# Reading the interface between a minibinder and a phage protein

The target is a phage protein: MKLPEYISKAEVKRVCKELGIRDWSTLKDIHVTTKEATAILKAVNVKKMPVPIEVFKQGIEVELEHGIRFEDANVTNNHPVLTGKIVLAHLKETMDYYERLEVAEIEGDLLKAVLAKNLKKVEEKYKKLVRAENILNKAIAAQIK

The starting design is a 63-residue minibinder: GARRAKRRLLRAARRVDPRFGEFFRPYFDAVGPSMSDEELERKLERLLRILERALEIRAARSR

The site is mostly helical. Its hydrophobic residues include L110, L111, V114, L115, L119, V122 and Y126, interspersed with charged E107, K117, E123, K127 and E133. The binder meets it mainly through helices 2 and 3. Here, every residue numbered above 100 is the target's, and the rest are the binder's.

All structures and outcomes below are computed predictions, not experimental measurements. Each mutant is made from, and compared with, the best design so far, called the working design.

## 1. F20I and F28H

Problem: On helix 2, F20 rests against V114 and L119, while F28 has no steady target contact. Is F20I with F28H an upgrade or a downgrade?

Solution: A predicted downgrade. I20 touches V122 instead, H28 makes no steady contact, and the D17 salt bridge to K117 disappears. Isoleucine may cover this patch less well than a ring.

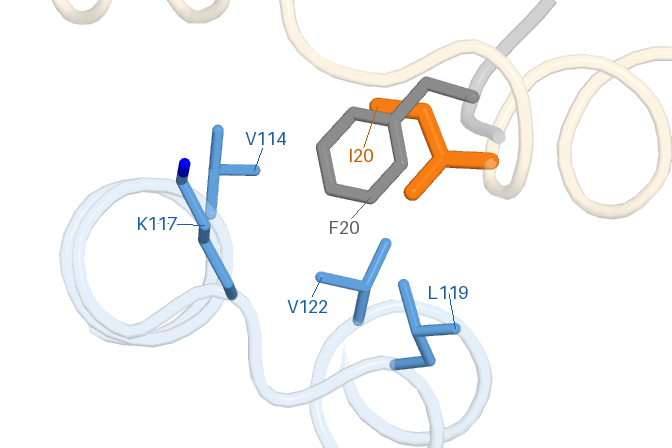
F20I near V114, K117, L119 and V122, with the old side chain gray, the new one orange and target residues blue. The close-ups each come from a single predicted structure, whose polar contacts are dashed; the text goes by what most predictions agree on, which may be fewer bonds.

## 2. R42L and I50F

Problem: On helix 3, R42 has no steady target partner, and I50 nestles against E107, L110 and L111. Say we introduce R42L and I50F. Gain, loss or no real change?

Solution: A large predicted loss. No reliable bound arrangement emerges, so there are no contacts to explain it.

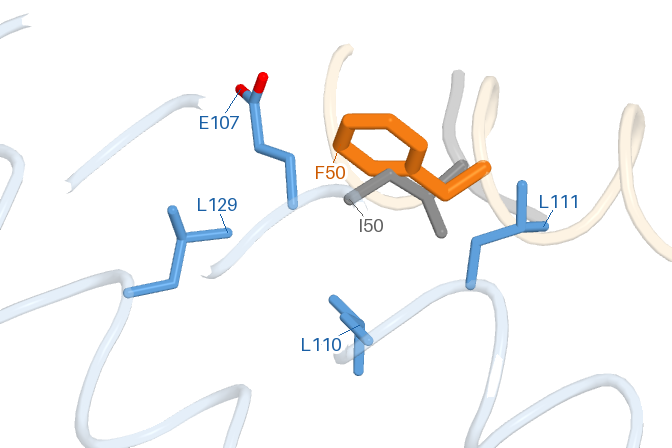
I50F beside E107, L110, L111 and L129.

## 3. F23L and F24L

Problem: On helix 2, F23 touches L119, V122 and E123, and F24 touches V122. Is F23L with F24L favourable for binding?

Solution: No, it is predicted to be unfavourable. L23 loses V122 and L24 only grazes it. Leucine is still hydrophobic, but probably lacks the reach of the rings.

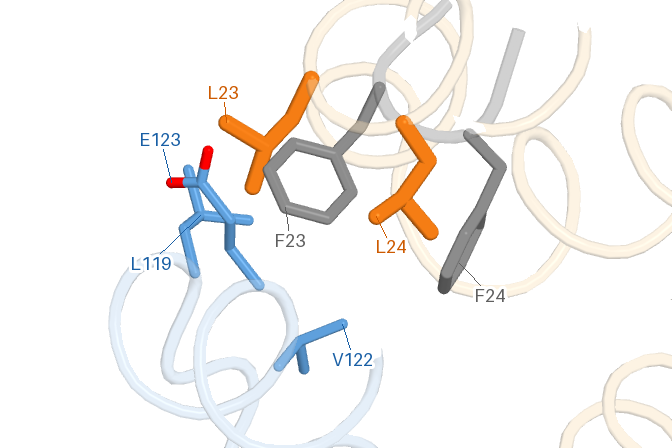
F23L and F24L near L119, V122 and E123.

## 4. R46Y and L47P

Problem: On helix 3, R46 forms salt bridges with E107 and E133 and touches L129, while L47 meets Y126. Predict the effect of R46Y with L47P on complex formation.

Solution: It is predicted to be strongly disfavoured, with no dependable placement of the binder. Tyrosine cannot form those salt bridges, and proline tends to break helices; either could be responsible.

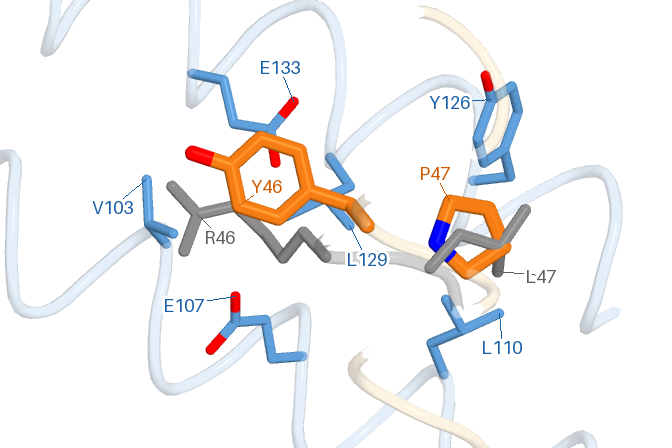
R46Y and L47P near E107, Y126, L129 and E133.

## 5. R46K and I50W

Problem: R46 pairs with two target glutamates, and I50 lies against E107, L110 and L111. Claim: R46K with I50W makes a better binder. Agree or disagree?

Solution: Disagree; predicted binding is far worse, and the bound geometry is uncertain. Lysine keeps the charge but may not span both glutamates, and tryptophan may be too bulky.

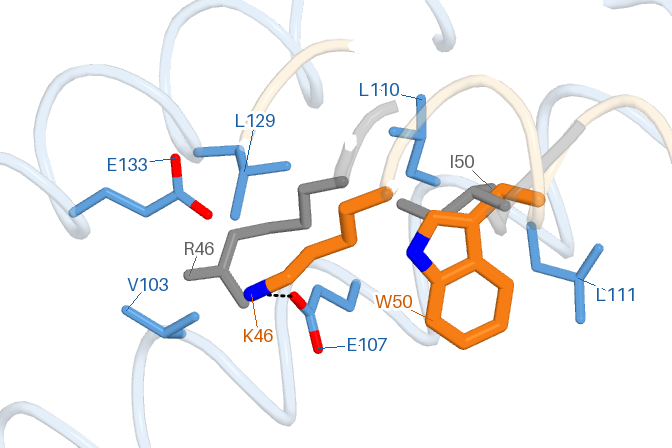
R46K and I50W near E107, L110, L111 and E133.

## 6. L51K and A54L

Problem: Further along helix 3, L51 touches V114 and A54 touches L115. Does L51K with A54L bind more tightly or more loosely?

Solution: Far more loosely, by prediction, with no convincing complex. Lysine brings charge to a hydrophobic contact, and leucine may crowd a space that suits alanine.

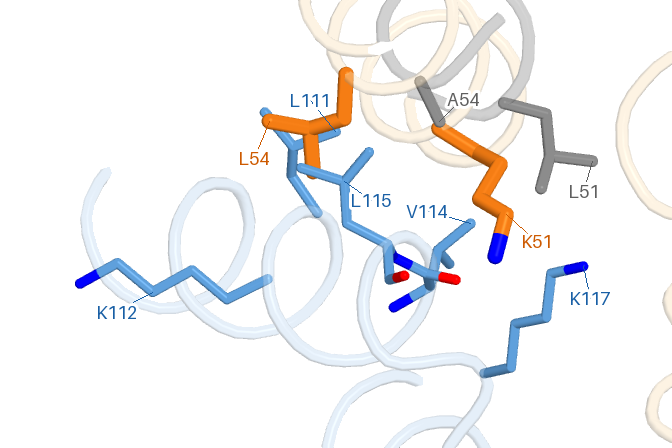
L51K and A54L, overlaid on the earlier design's pose, near L111, V114 and L115.

## 7. R19E and F24K

Problem: On helix 2, R19 leans on L119 and F24 on V122. Is R19E with F24K an upgrade or a downgrade?

Solution: A large predicted downgrade, leaving the binder's position unresolved. Burying lysine against valine is plausibly costly, though the charge reversal at 19 may contribute.

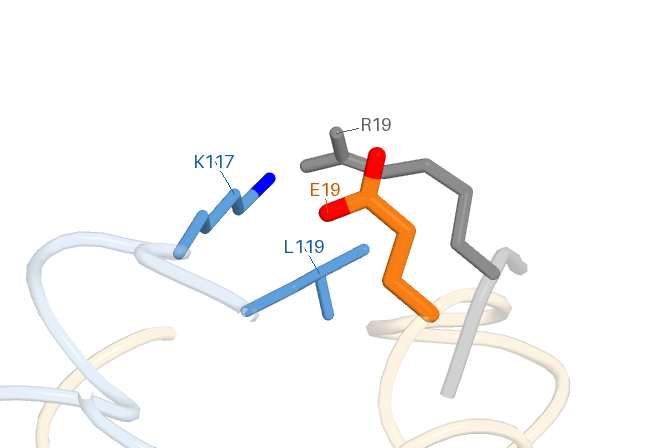
R19E, overlaid on the earlier design's pose, near K117 and L119.

## 8. F23Y and K43Q

Problem: F23 contacts L119, V122 and E123. On helix 3, K43 touches V130, pairs with E133 and hydrogen-bonds to N134. Say we introduce F23Y and K43Q. Gain, loss or no real change?

Solution: A large predicted loss, without a trustworthy complex. Neutral glutamine cannot keep the salt bridge, a possible cause that cannot be separated from tyrosine's added hydroxyl.

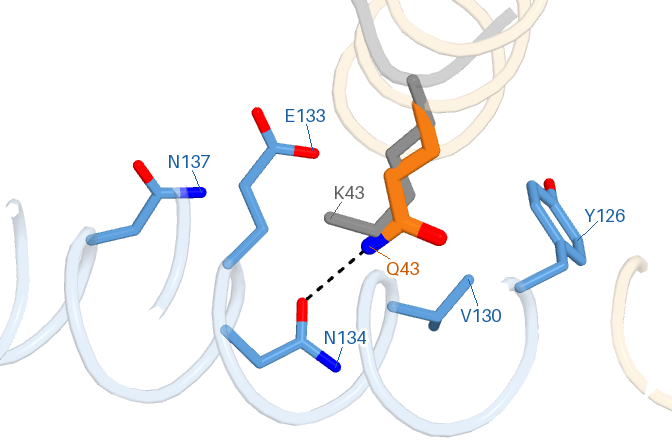
K43Q near V130, E133 and N134.

## 9. Y27S and R46Y

Problem: On helix 2, Y27 hydrogen-bonds to E123 and lies against Y126 and K127. R46 bridges E107 and E133. Is Y27S with R46Y favourable?

Solution: No, it is predicted to be highly unfavourable, and no clear binding mode appears. Giving up both a broad ring contact and a complementary charge probably weakens the hold of both helices.

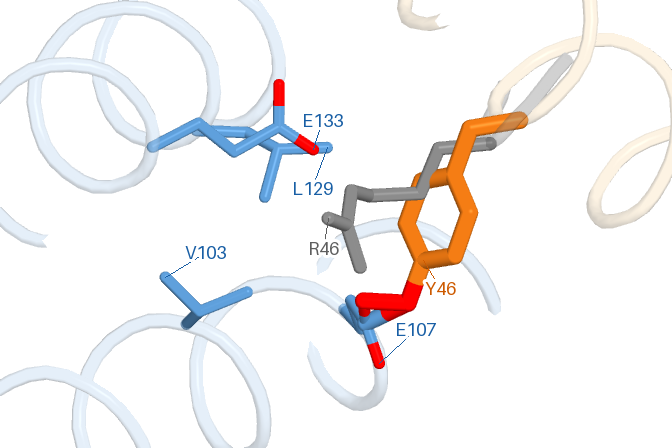
R46Y near V103, E107, L129 and E133.

## 10. L51R and A54P

Problem: L51 and A54 meet V114 and L115, respectively. Predict the effect of L51R with A54P on complex formation.

Solution: It is predicted to be strongly disfavoured, and the binder cannot be placed reliably. Charge probably suits this nonpolar surface poorly, and proline may distort helix 3.

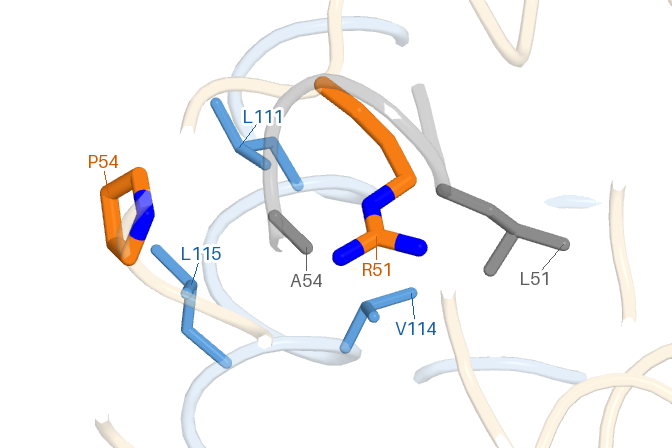
L51R and A54P, overlaid on the earlier design's pose, near L111, V114 and L115.

## 11. P26S and A30R

Problem: Neither P26 nor A30, both on helix 2, steadily touches the target. Claim: P26S with A30R makes a better binder. Agree or disagree?

Solution: Agree; predicted binding is far better, and both substitutions enter the working design. Neither new residue makes steady target contact. Elsewhere, V16 gains V114 and F20 gains K117 and V122, while the D17–K117 salt bridge, F23–V122 contact and Y27–E123 hydrogen bond disappear. Removing proline may let helix 2 settle better, although arginine could also contribute.

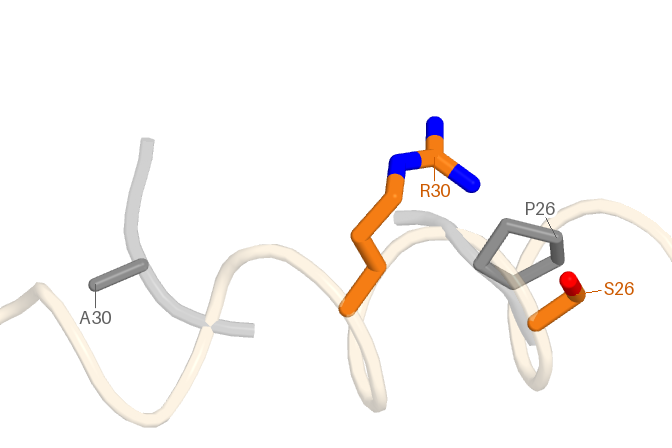
P26S and A30R, with no target residue close enough to draw.

## 12. I50F and R53L

Problem: I50 contacts E107, L110 and L111, and R53, a turn further on, touches L111. Against the new working design, is I50F with R53L tighter or looser?

Solution: Looser, as modelled. F50 keeps the same partners, but L53 loses L111 and A54 loses L115. The ring may nudge the helix away, or leucine may lack arginine's reach.

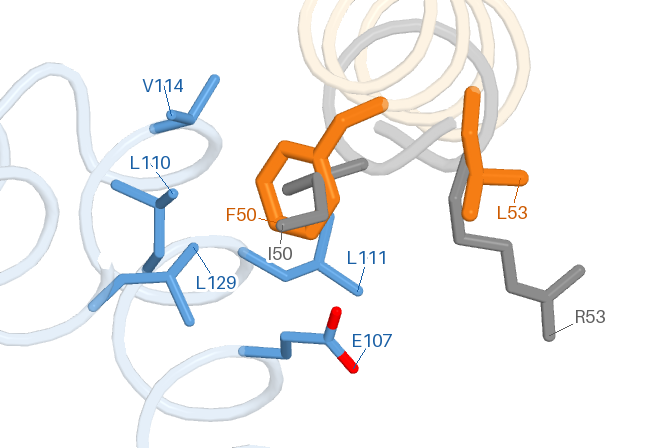
I50F and R53L near E107, L110, L111 and V114.

## 13. F28H and L47A

Problem: In the working design, F28 and L47 both touch Y126, from different helices. Is F28H with L47A an upgrade or a downgrade?

Solution: A predicted upgrade, and both are carried forward. Both new residues still touch Y126, and H28 adds a hydrogen bond to it. F23 also gains Y126, while Y27 gains K127 and V130. Alanine may make room for the target's ring to meet histidine. F28H was part of the unsuccessful first mutant, so its value may depend on its neighbours.

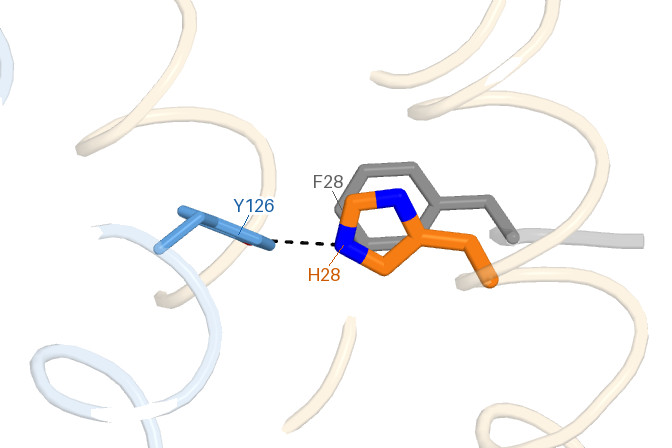
F28H beside Y126.

## 14. F23Y and A47R

Problem: F23 now lies against E123 and Y126, and A47 against Y126. Say we introduce F23Y and A47R. Gain, loss or no real change?

Solution: A predicted loss, although Y23 keeps its partners and R47 adds a hydrogen bond to Y126, contact with L129 and a salt bridge to E133. Elsewhere, F20 loses N118 and Y27 loses K127. The contacts do not clearly explain the result; burying polar groups may cost more than the new bonds repay.

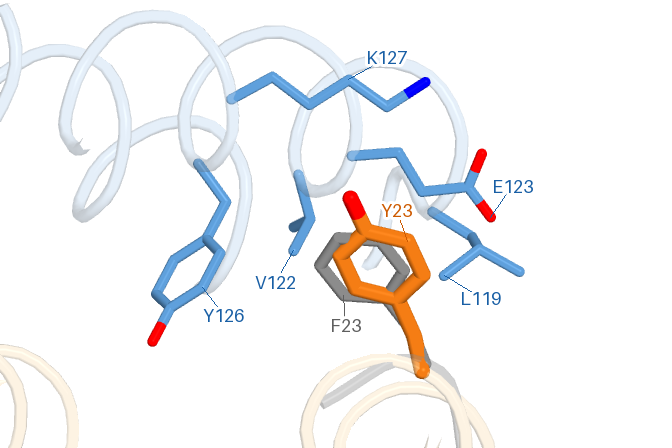
F23Y near V122, E123, Y126 and K127.

## 15. F24Q and I57L

Problem: F24 rests on V122 and Y126, while I57, late in helix 3, meets L111 and L115. Is F24Q with I57L favourable?

Solution: No, it is predicted to be highly unfavourable. L57 keeps both partners. Q24 hydrogen-bonds to Y126 but loses V122, and F20 shifts from V114 and K117 toward E123 and Y126. Disturbed hydrophobic packing along helix 2 seems the likelier cause.

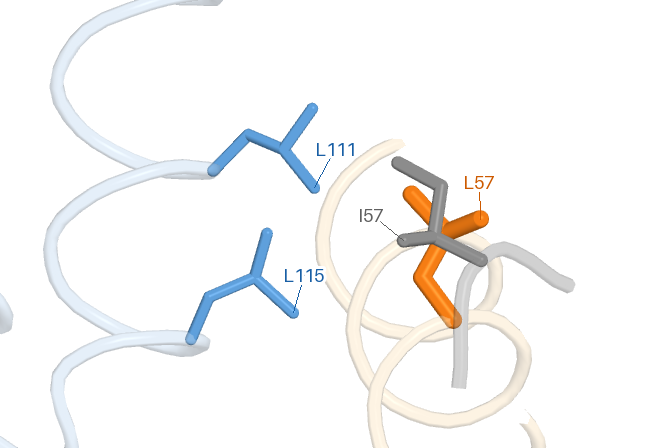
I57L beside L111 and L115.

## 16. F24L and I50L

Problem: F24 spans V122 and Y126, and I50 meets E107, L110 and L111. Predict the effect of F24L with I50L on complex formation.

Solution: It is predicted to be strongly disfavoured. L50 retains its partners, but L24 loses V122, and a salt bridge from R42 to E133 disappears. Both substitutions preserve hydrophobicity, which suggests that shape matters too.

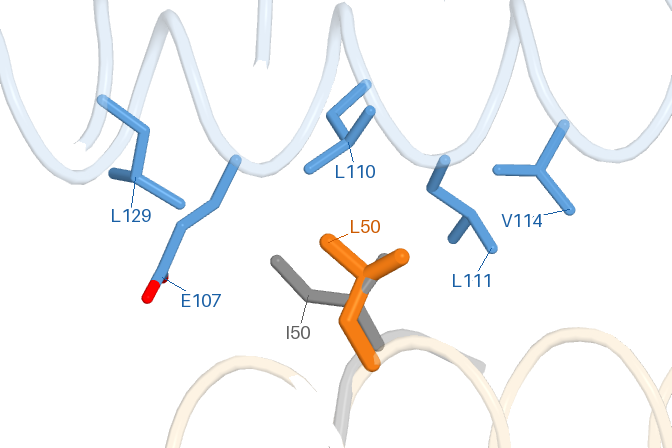
I50L near E107, L110 and L111.

## 17. K43L and R53N

Problem: K43 touches V130 and makes polar bonds with Y126, E133 and N134, while R53 leans on L111. Claim: K43L with R53N makes a better binder. Agree or disagree?

Solution: Disagree; predicted binding is worse. L43 touches Y126 and V130 without those bonds, N53 scarcely reaches L111, and R42 loses E133. Long, positive side chains probably suit these positions better.

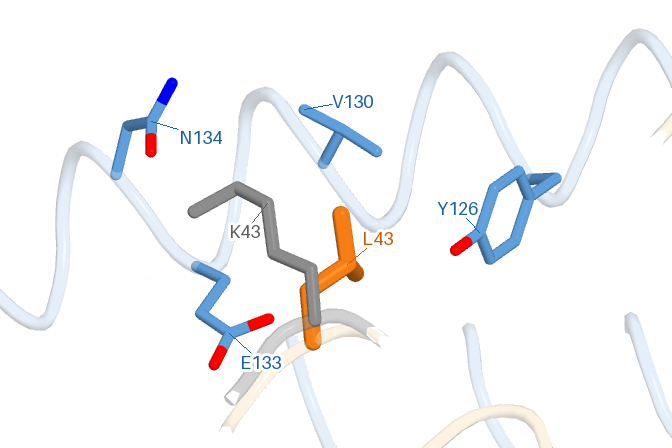
K43L near Y126, V130, E133 and N134.

## 18. F24Y and I50A

Problem: F24 sits against V122 and Y126, and I50 against E107, L110 and L111. Is F24Y with I50A tighter or looser?

Solution: Far looser, by prediction, with no reliable complex to inspect. Alanine may leave a cavity, and tyrosine may push a hydroxyl into nonpolar surroundings.

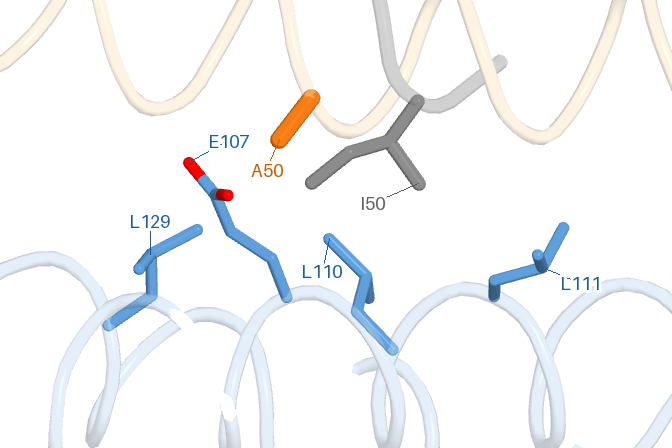
I50A near E107, L110, L111 and L129.

## What this target wants

The best design overall is mutant 13, carrying P26S, F28H, A30R and L47A: GARRAKRRLLRAARRVDPRFGEFFRSYHDRVGPSMSDEELERKLERALRILERALEIRAARSR

It is predicted to bind far better than the start, with a confidently modelled interface.

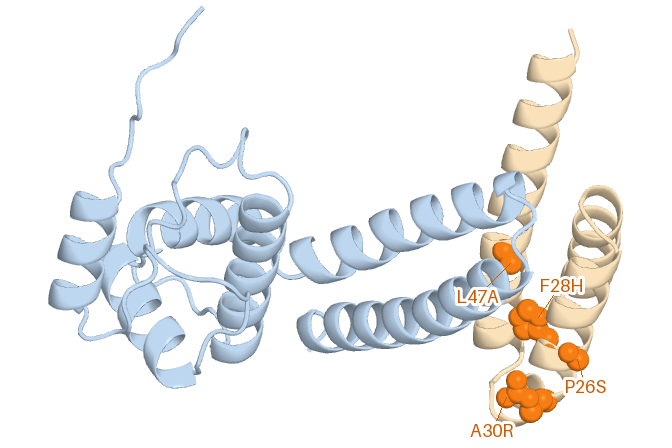
The final complex, with the target pale blue, the binder pale orange and side chains that differ from the start as orange spheres.

Because substitutions come in pairs, preferences at single positions remain inferences. On helix 2, the predictions favour phenylalanines at 20, 23 and 24 and tyrosine at 27, covering the surface from V114 to V130. They also favour serine at 26 together with arginine at 30, and, around Y126, a hydrogen-bonding histidine at 28 together with a small alanine at 47.

On helix 3, they favour positive K43 and R46 facing E133, with R46 also reaching E107. The hydrophobic patch from L110 to L115 suits isoleucines at 50 and 57, a long arginine at 53 and a small residue at 54.

The predictions argue against proline in these helices, charge at 24 or 51, and removing the salt bridges at 43 and 46. Even conservative replacements of F24 or I50 are best avoided, since every mutant that alters either is predicted to bind worse.